# Mutating a minibinder against a Mucilaginibacter YhcH/YjgK/YiaL family protein

The target was a YhcH/YjgK/YiaL family protein from Mucilaginibacter.

Target sequence: MRKTFIYKLACFAILAITANTVFAQKKWTEKTAKAWAEKGEWRNGFKPKLSESVDYLQFAVQYHANKPLWDSVFTYLATTDLQNLPVGTKPISGTNAYGITTDGPLKTFDVSRWEVHEKYIDLQMVIRGKEKMGKMAPPSDAKWATPFNANSDIGFYESSLPGEYFVGDPETLLIFFPKTSHRPAIKTDDGPDRDKKIVVKVKAVPQQ

Starting binder sequence: MSKKELTEDERDKNAKVLHEYQHRSQSISAEFKGLSPEEKEKRKAEAKEELRRKAKEEGGDPSTVDDFVIEF

This is the structural model for those sequences.
């Protein structure tokens, strides 16, 4: 009977040590991040697919750096009646995550500008309608209309470079990570002149 | 020059105000088509005053609005 007691104490100590070492070693590659994203462990009931524009590596890194925050965001998106969600801003987790719902006219290319954030991640989720969104790394020769300001977390620029464009719709989530610019709310060639959208801002964990 | 140093919490609150405005102003900007340059500048000035009030109410720094270019 006393030998069994000693075994149980030793087993508890070994489990505690191994758990700590496992948490310290996760590293992501493009291949492993894509596989993780495709498994859908992040979904928490959220059903729309990821746009092909999503940076899987940044997504995997950011999700695992603050899993409770991301789980709250996707649970909110999966369980909220988005169709009837009022226009305006609602917190999900204080200033760490909040949703901005809009329902209004789309822009033409000639009035749209590139925007960039450095502190917050943009989750762009079309609720009704569709829109075109540009993606580009800011060029070194960008013509800044609004220089980036850390107190607003916003900068705007114009560029002659076209960027890459993707369609957002109710079945497709787009995610724009800090320092990757986006050009949202552009009317598609065959789509409506308006859409309803929620943009979820998620505070990024700084990366070295 | 402003000597106010925002805490990280105050910066986050300030950013939230300007993020909300930016996304909502994108929808509003199409409604301003056909306005003269003078009329647009008047509307931008009015919007900046509203932003200053909102930033103050949220505990941010209203002066950050001065450098923010409002697109309509």
């Amino acid at each position: 009977m006393r030998k069994t007691f000693i075994y149980k104490l030793a087993c508890f100590a070994i489990l505690a040590i191994t758990a700590n070492t496992v948490f310290a070693q996760k590293k992501w590659t493009e291949k492993t991040a894509k596989a993780w994203a495709e498994k859908g462990e992040w979904r928490n009931g959220f059903k729309p697919k990821l746009s092909e524009s999503v940076d899987y590596l940044q997504f995997a890194v950011q999700y695992h750096a603050n899993k409770p925050l991301w789980d709250s965001v996707f649970t909110y998106l999966a369980t909220t009646d988005l169709q009837n969600l009022p226009v305006g801003t609602k917190p999900i987790s204080g200033t760490n995550a909040y949703g901005i719902t809009t329902d209004g006219p789309l822009k033409t290319f000639d009035v749209s500008r590139w925007e960039v954030h450095e502190k917050y991640i943009d989750l762009q989720m079309v609720i009704r309608g569709k829109e075109k969104m540009g993606k580009m790394a800011p060029p070194s020769d960008a013509k800044w209309a609004t220089p980036f300001n850390a107190n607003s977390d916003i900068g705007f620029y114009e560029s002659s470079l076209p960027g890459e464009y993707f369609v957002g719709d109710p079945e497709t989530l787009l995610i724009f990570f800090p320092k990757t610019s986006h050009r949202p709310a552009i009317k598609t060639d065959d789509g409506p002149d308006r859409d309803k959208k929620i943009v979820v801002k998620v505070k990024a964990v700084p990366q070295q | 020059m402003s000597k106010k140093e925002l805490t990280e919490d105050e910066r986050d609150k300030n950013a939230k105000v300007l993020h909300e405005y930016q996304h909502r102003s994108q929808s509003i900007s199409a409604e301003f088509k056909g306005l003269s340059p003078e009329e647009k500048e008047k509307r931008k000035a009015e919007a900046k005053e509203e932003l200053r009030r909102k930033a103050k109410e949220e505990g941010g720094d209203p002066s950050t609005v001065d450098d923010f270019v409002i697109e309509f």

All structures and binding effects were computed predictions, not experimental measurements.

## Arg11Glu

Arg11Glu was predicted to be tolerated, and the starting design remained the reference. On the binder's first helix, Arg11 had hydrogen-bonded to target Asn151. Glutamate instead formed a salt bridge with target Lys119, while binder Glu8 lost its own bridge to that lysine, so gains and losses may have cancelled.

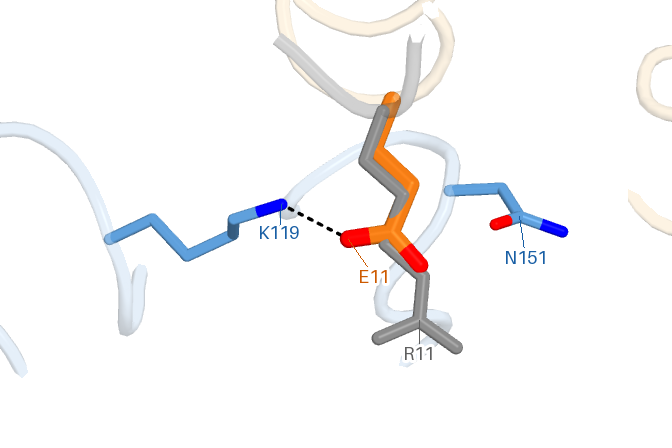
Arg11Glu beside target Lys119 and Asn151, with the old side chain gray, the new one orange and target residues blue. Only one of the repeated predictions is pictured each time, with dashes for its possible hydrogen bonds; the text follows the consensus of the predictions, so the two can differ.

## Lys16Pro

Lys16Pro was predicted to be severely damaging. Lys16 had rested against target Tyr98, and the candidate could not be reliably placed on the target. Proline lacks the backbone NH needed for helical hydrogen bonding, so it probably disrupted the first helix.

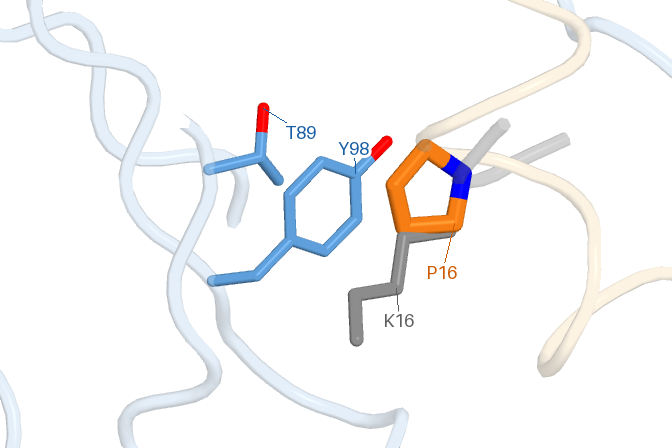
Lys16Pro with target Thr89 and Tyr98.

## Phe68Leu

Phe68Leu underperformed the reference in silico. From the binder's C-terminal loop, Phe68 had lain against target Ile154 and Phe156, whereas leucine found no lasting contact. Although still hydrophobic, it presumably lacked the ring's reach and flat surface.

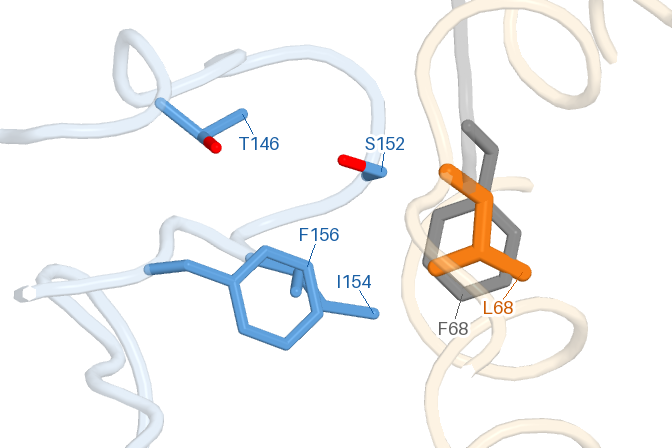
Phe68Leu with target Ile154 and Phe156.

## Val69Asp

Val69Asp left predicted binding about the same and was not kept. The loop valine had touched target Thr146; aspartate only grazed that residue and target Arg113, suggesting that the original contact contributed little.

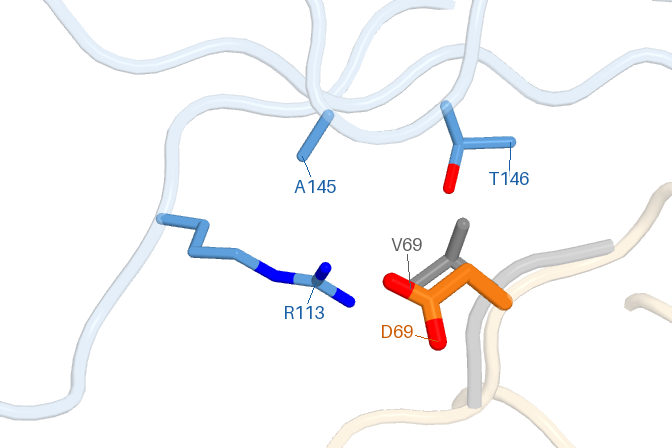
Val69Asp near target Arg113 and Thr146.

## Glu71Gln

Glu71Gln matched the reference in silico without replacing it. This loop residue traded a salt bridge with target Arg113 for a hydrogen bond, and binder Asp12 lost its packing against target Lys203. A negative charge at position 71 appeared dispensable.

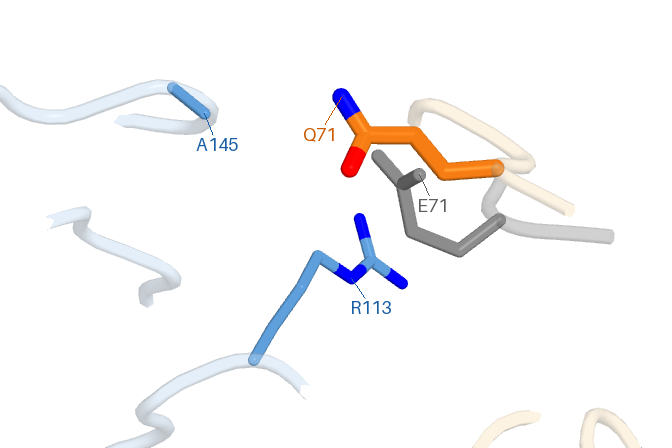
Glu71Gln with target Arg113 and Ala145.

## Gln26Asn

Gln26Asn was predicted to improve binding, and this candidate became the reference. Gln26, on the first helix, had leaned against target Lys107. Asparagine kept that contact and added a hydrogen bond, perhaps because a side chain one methylene shorter positioned the amide better.

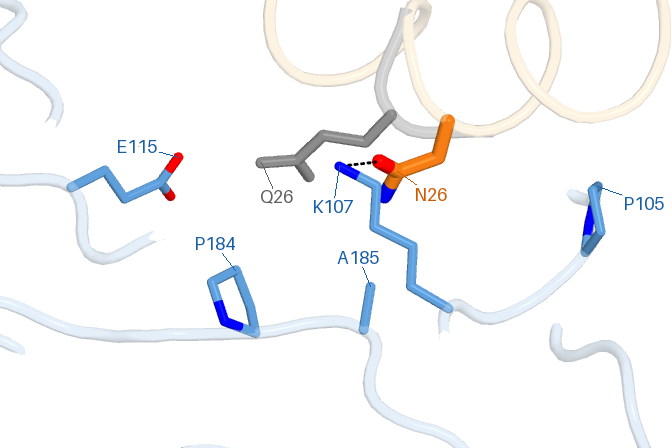
Gln26Asn near target Pro105, Lys107 and Ala185.

## Glu8Leu/Glu20Ser/Asn26Lys/Glu71Thr

Glu8Leu/Glu20Ser/Asn26Lys/Glu71Thr was a far poorer predicted binder, with no dependable binding mode. In the reference, Glu8 had formed a salt bridge with target Lys203, Glu20 and Asn26 had hydrogen-bonded to target Thr89 and Lys107 respectively, and Glu71 had made only marginal contact. Lys26 may have repelled target Lys107, but no mutation's effect was isolated.

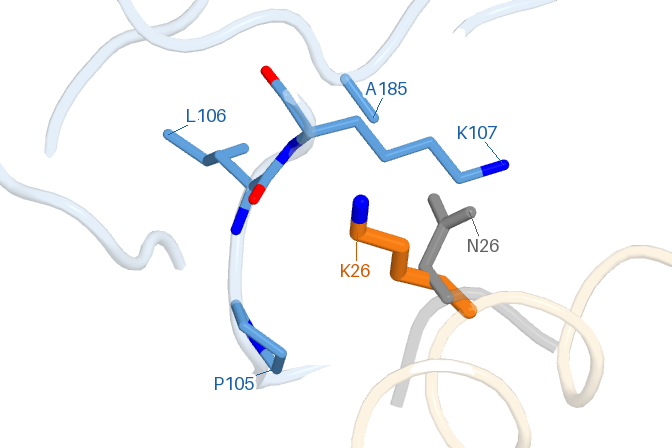
Asn26Lys overlaid on the earlier design's pose, near target Pro105 and Lys107.

## Asn14His/Leu18Gly/Asn26Tyr/Glu71Trp

Asn14His/Leu18Gly/Asn26Tyr/Glu71Trp was predicted to impair binding. Tyr26 hydrogen-bonded to target Glu115 instead of Lys107, and Trp71 settled against target Arg113 and Phe156. However, His14 lost the bond to target Asn151's backbone, Gly18 gave up most contact with target Ser152, and binder His19 lost its bonds to the backbone of target Ser152 and Asp153. A looser fit to that target loop may have outweighed the new aromatic contacts.

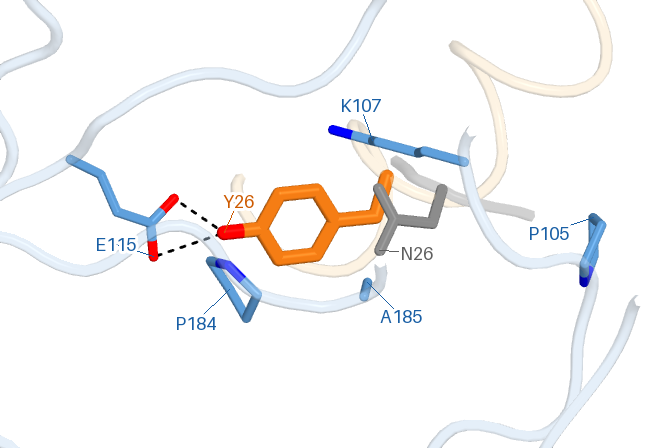
Asn26Tyr with target Lys107, Glu115 and Pro184.

## Phe68Tyr

Phe68Tyr was predicted to be neutral and was not carried forward. Unlike leucine, tyrosine preserved the contacts with target Ile154 and Phe156, consistent with a preference for an aromatic ring. Elsewhere, binder Gln22 gained contact with target Glu115, while binder His19 lost its bond to target Ser152's backbone.

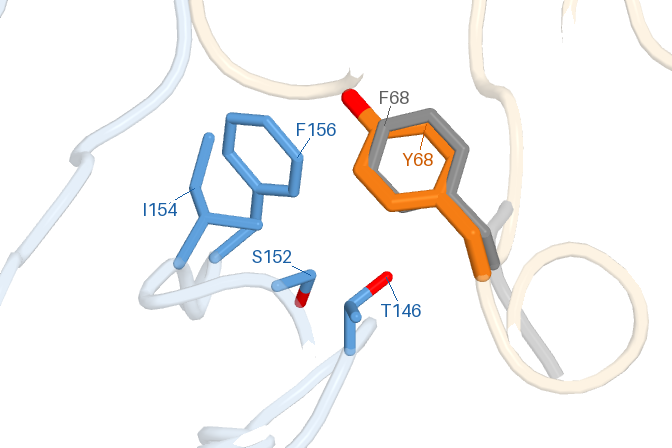
Phe68Tyr with target Ile154 and Phe156.

## Lys16Pro in the Asn26 background

Tried on the current reference, Lys16Pro again underperformed badly in silico. Lysine had still contacted target Tyr98, and proline again left no credible complex. Asn26 evidently could not offset the presumed helix distortion.

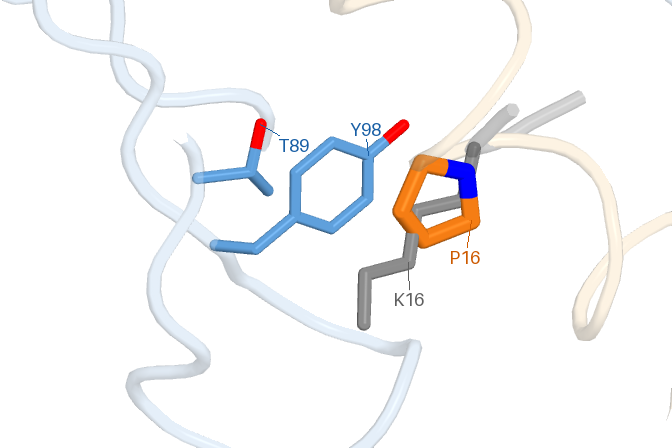
Lys16Pro beside target Thr89 and Tyr98.

## Ala15Gln/His23Leu/Thr64Val/Val69Ile

Ala15Gln/His23Leu/Thr64Val/Val69Ile outperformed the reference in silico and replaced it. On the first helix, Ala15 had touched only target Ser152; glutamine also reached target Tyr120 and Asp153 and hydrogen-bonded to target Lys119 and the Ala150 backbone. Leu23 kept histidine's contacts with the hydrophobic target residues Ile100 and Val199 but lost those with Lys201.

Val64, on the third helix, and Ile69 retained contact with target Asn151 and Thr146 respectively. Binder Asn14 and His19 lost bonds to the target backbone at Asn151 and Asp153. Gln15's reach offered a plausible explanation for the gain, but none of these mutations was tested alone.

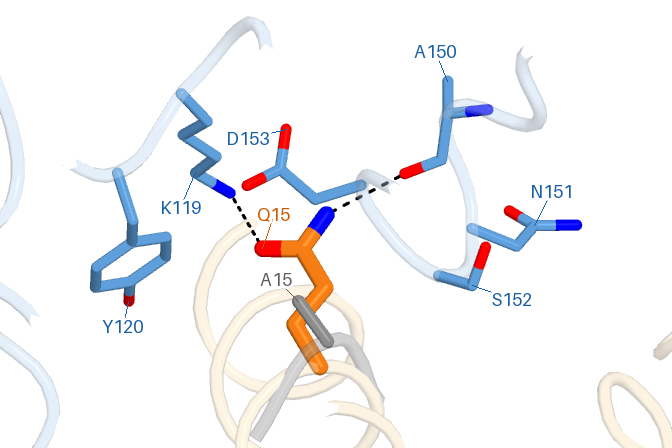
Ala15Gln among target Lys119, Tyr120, Ala150, Ser152 and Asp153.

## Glu8Asp/Lys13Arg/His19Glu/Glu20Phe

Glu8Asp/Lys13Arg/His19Glu/Glu20Phe was predicted to be highly damaging, and its placement was uncertain. His19 had hydrogen-bonded to target Tyr98, Asp153 and the Ser152 backbone, so glutamate there may have been repelled by Asp153. Other causes remained possible: Glu8 had paired with target Lys119 and Lys203, and Glu20 had bonded to target Thr89, though Lys13 had scarcely reached target Thr95.

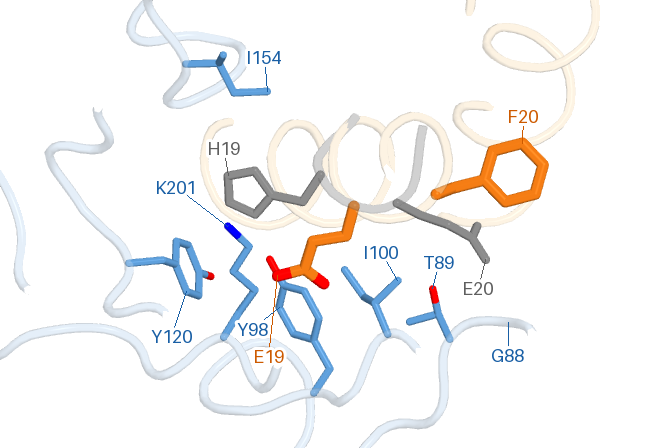
His19Glu/Glu20Phe overlaid on the earlier design's pose, with target Thr89, Tyr98, Ile100 and Tyr120.

## Lys16Trp

Lys16Trp gave a poorer predicted binder. Tryptophan kept lysine's contacts with target Thr89 and Tyr98 and added Pro91, while binder Ala30 gained contact with target Pro105. These contacts did not explain the decline.

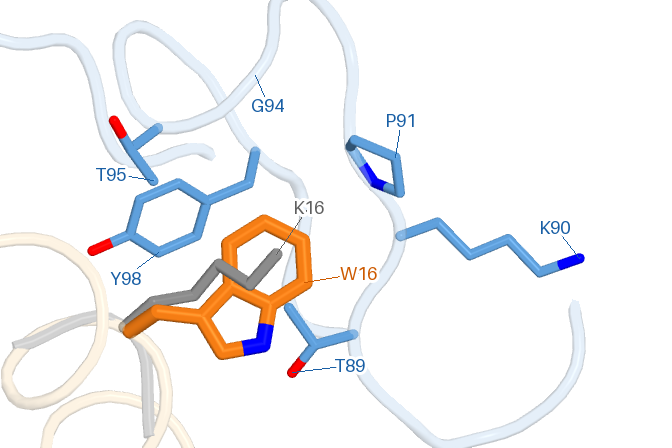
Lys16Trp with target Thr89, Pro91 and Tyr98.

## Ala30Val

Ala30Val was predicted to be advantageous and was carried into the reference. Late in the first helix, alanine had made no persistent contact, whereas valine reached target Pro105 and Lys107. Binder Asn26 and Ser27 also gained contacts with target Ala185 and Pro105 respectively. The extra nonpolar bulk probably seated this end of the helix more snugly.

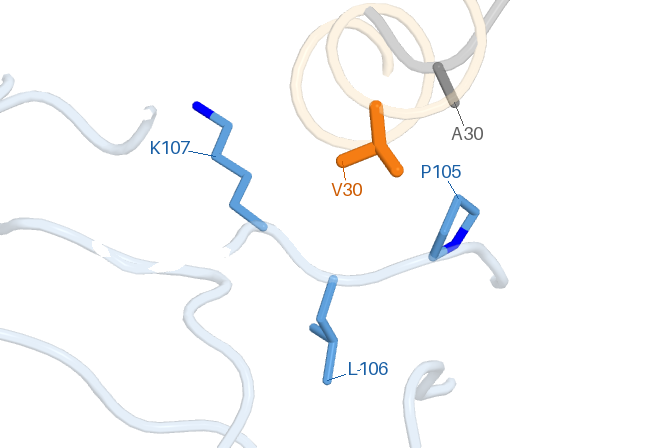
Ala30Val with target Pro105, Leu106 and Lys107.

## Asp12Trp

Asp12Trp was predicted to impair binding greatly. Early in the first helix, aspartate had formed salt bridges with target Lys119 and Lys203. Tryptophan instead lay against target Thr95 and Tyr98 and bonded to the Thr95 backbone. Binder Gln15 and Glu20 also lost hydrogen bonds, to target Lys119 and the Thr89 backbone respectively. Aromatic contact apparently could not replace charge pairing.

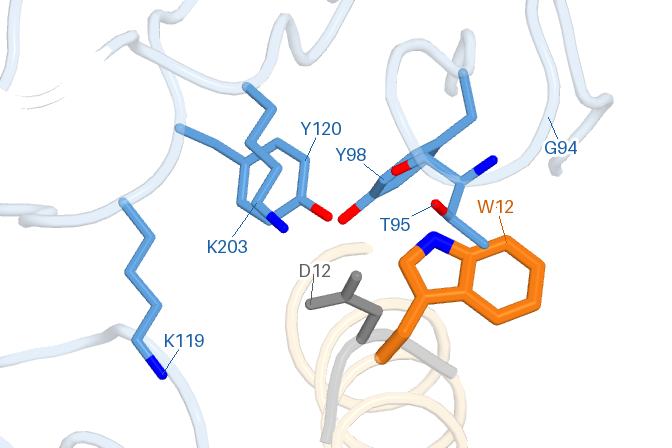
Asp12Trp with target Thr95, Tyr98, Lys119 and Lys203.

## Lys13His/His19Gln/Ser29Asp/Glu31Ile

In silico, Lys13His/His19Gln/Ser29Asp/Glu31Ile underperformed by a wide margin and yielded no convincing complex. Lys13 and Ser29 had only brushed the target, and Glu31 had touched target Pro105. Losing the much better connected His19 was the likeliest cause, although this candidate did not isolate it.

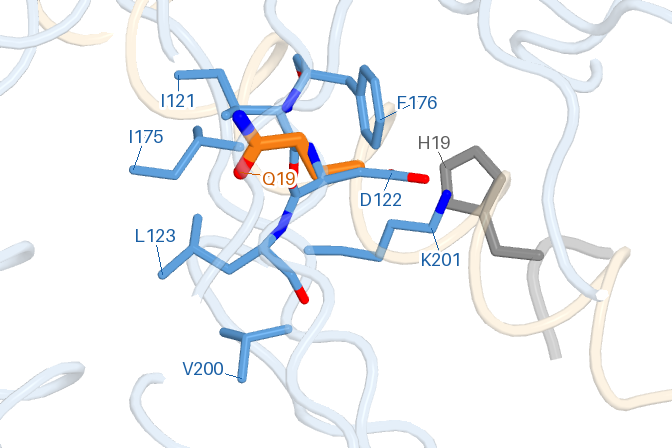
His19Gln overlaid on the earlier design's pose, with target Ile121, Asp122 and Lys201.

## His19Lys

His19Lys alone made a far poorer predicted binder, with no trustworthy placement. Besides making its hydrogen bonds, histidine had nestled among target Tyr120, Asp153, Ile154 and Lys201. Its compact ring can both donate and accept hydrogen bonds, in a geometry that lysine, like glutamate and glutamine earlier, probably could not reproduce.

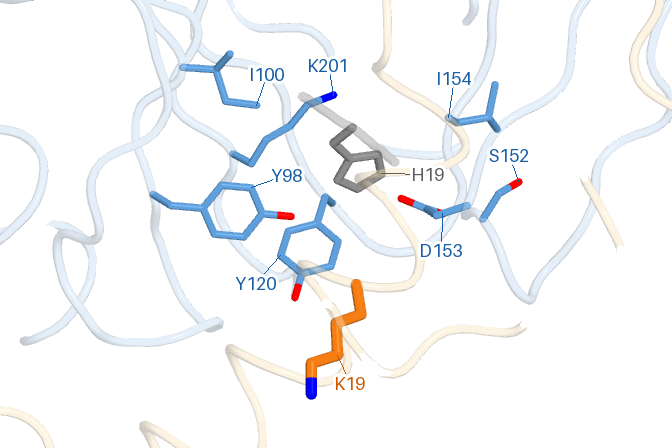
His19Lys among target Tyr98, Tyr120, Asp153, Ile154 and Lys201.

## The final design and the target's preferences

The best design carried Ala15Gln/His23Leu/Gln26Asn/Ala30Val/Thr64Val/Val69Ile. It far outperformed the starting binder in silico and had a confidently modelled interface.

Final binder sequence: MSKKELTEDERDKNQKVLHEYQLRSNSISVEFKGLSPEEKEKRKAEAKEELRRKAKEEGGDPSVVDDFIIEF

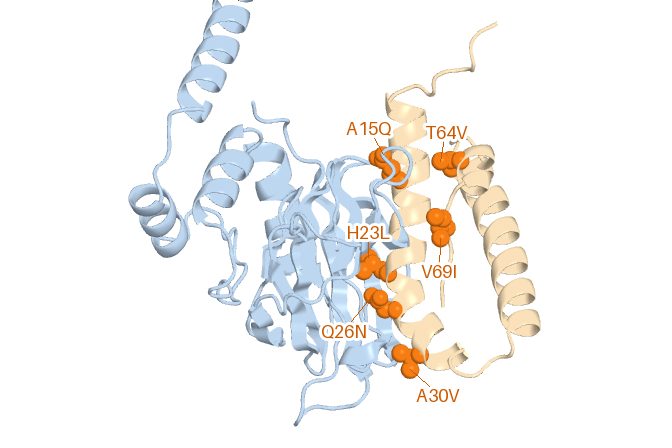
The final complex, with the target pale blue, the binder pale orange and side chains that differ from the start as orange spheres.

The predictions favored an unbroken first helix on the binder, anchored by histidine at 19 and by aspartate at 12 facing target Lys119 and Lys203. Near target Pro105 and Lys107, they preferred a short amide at binder position 26 and a small branched hydrophobe at 30. Gln15, Leu23, Val64 and Ile69 were favored as a group. The binder's C-terminal loop did best with an aromatic ring at 68, while positions 11, 69 and 71 each tolerated a change of charge.

The predictions argued against replacing His19, and against proline or tryptophan at 16, tryptophan at 12 and leucine at 68.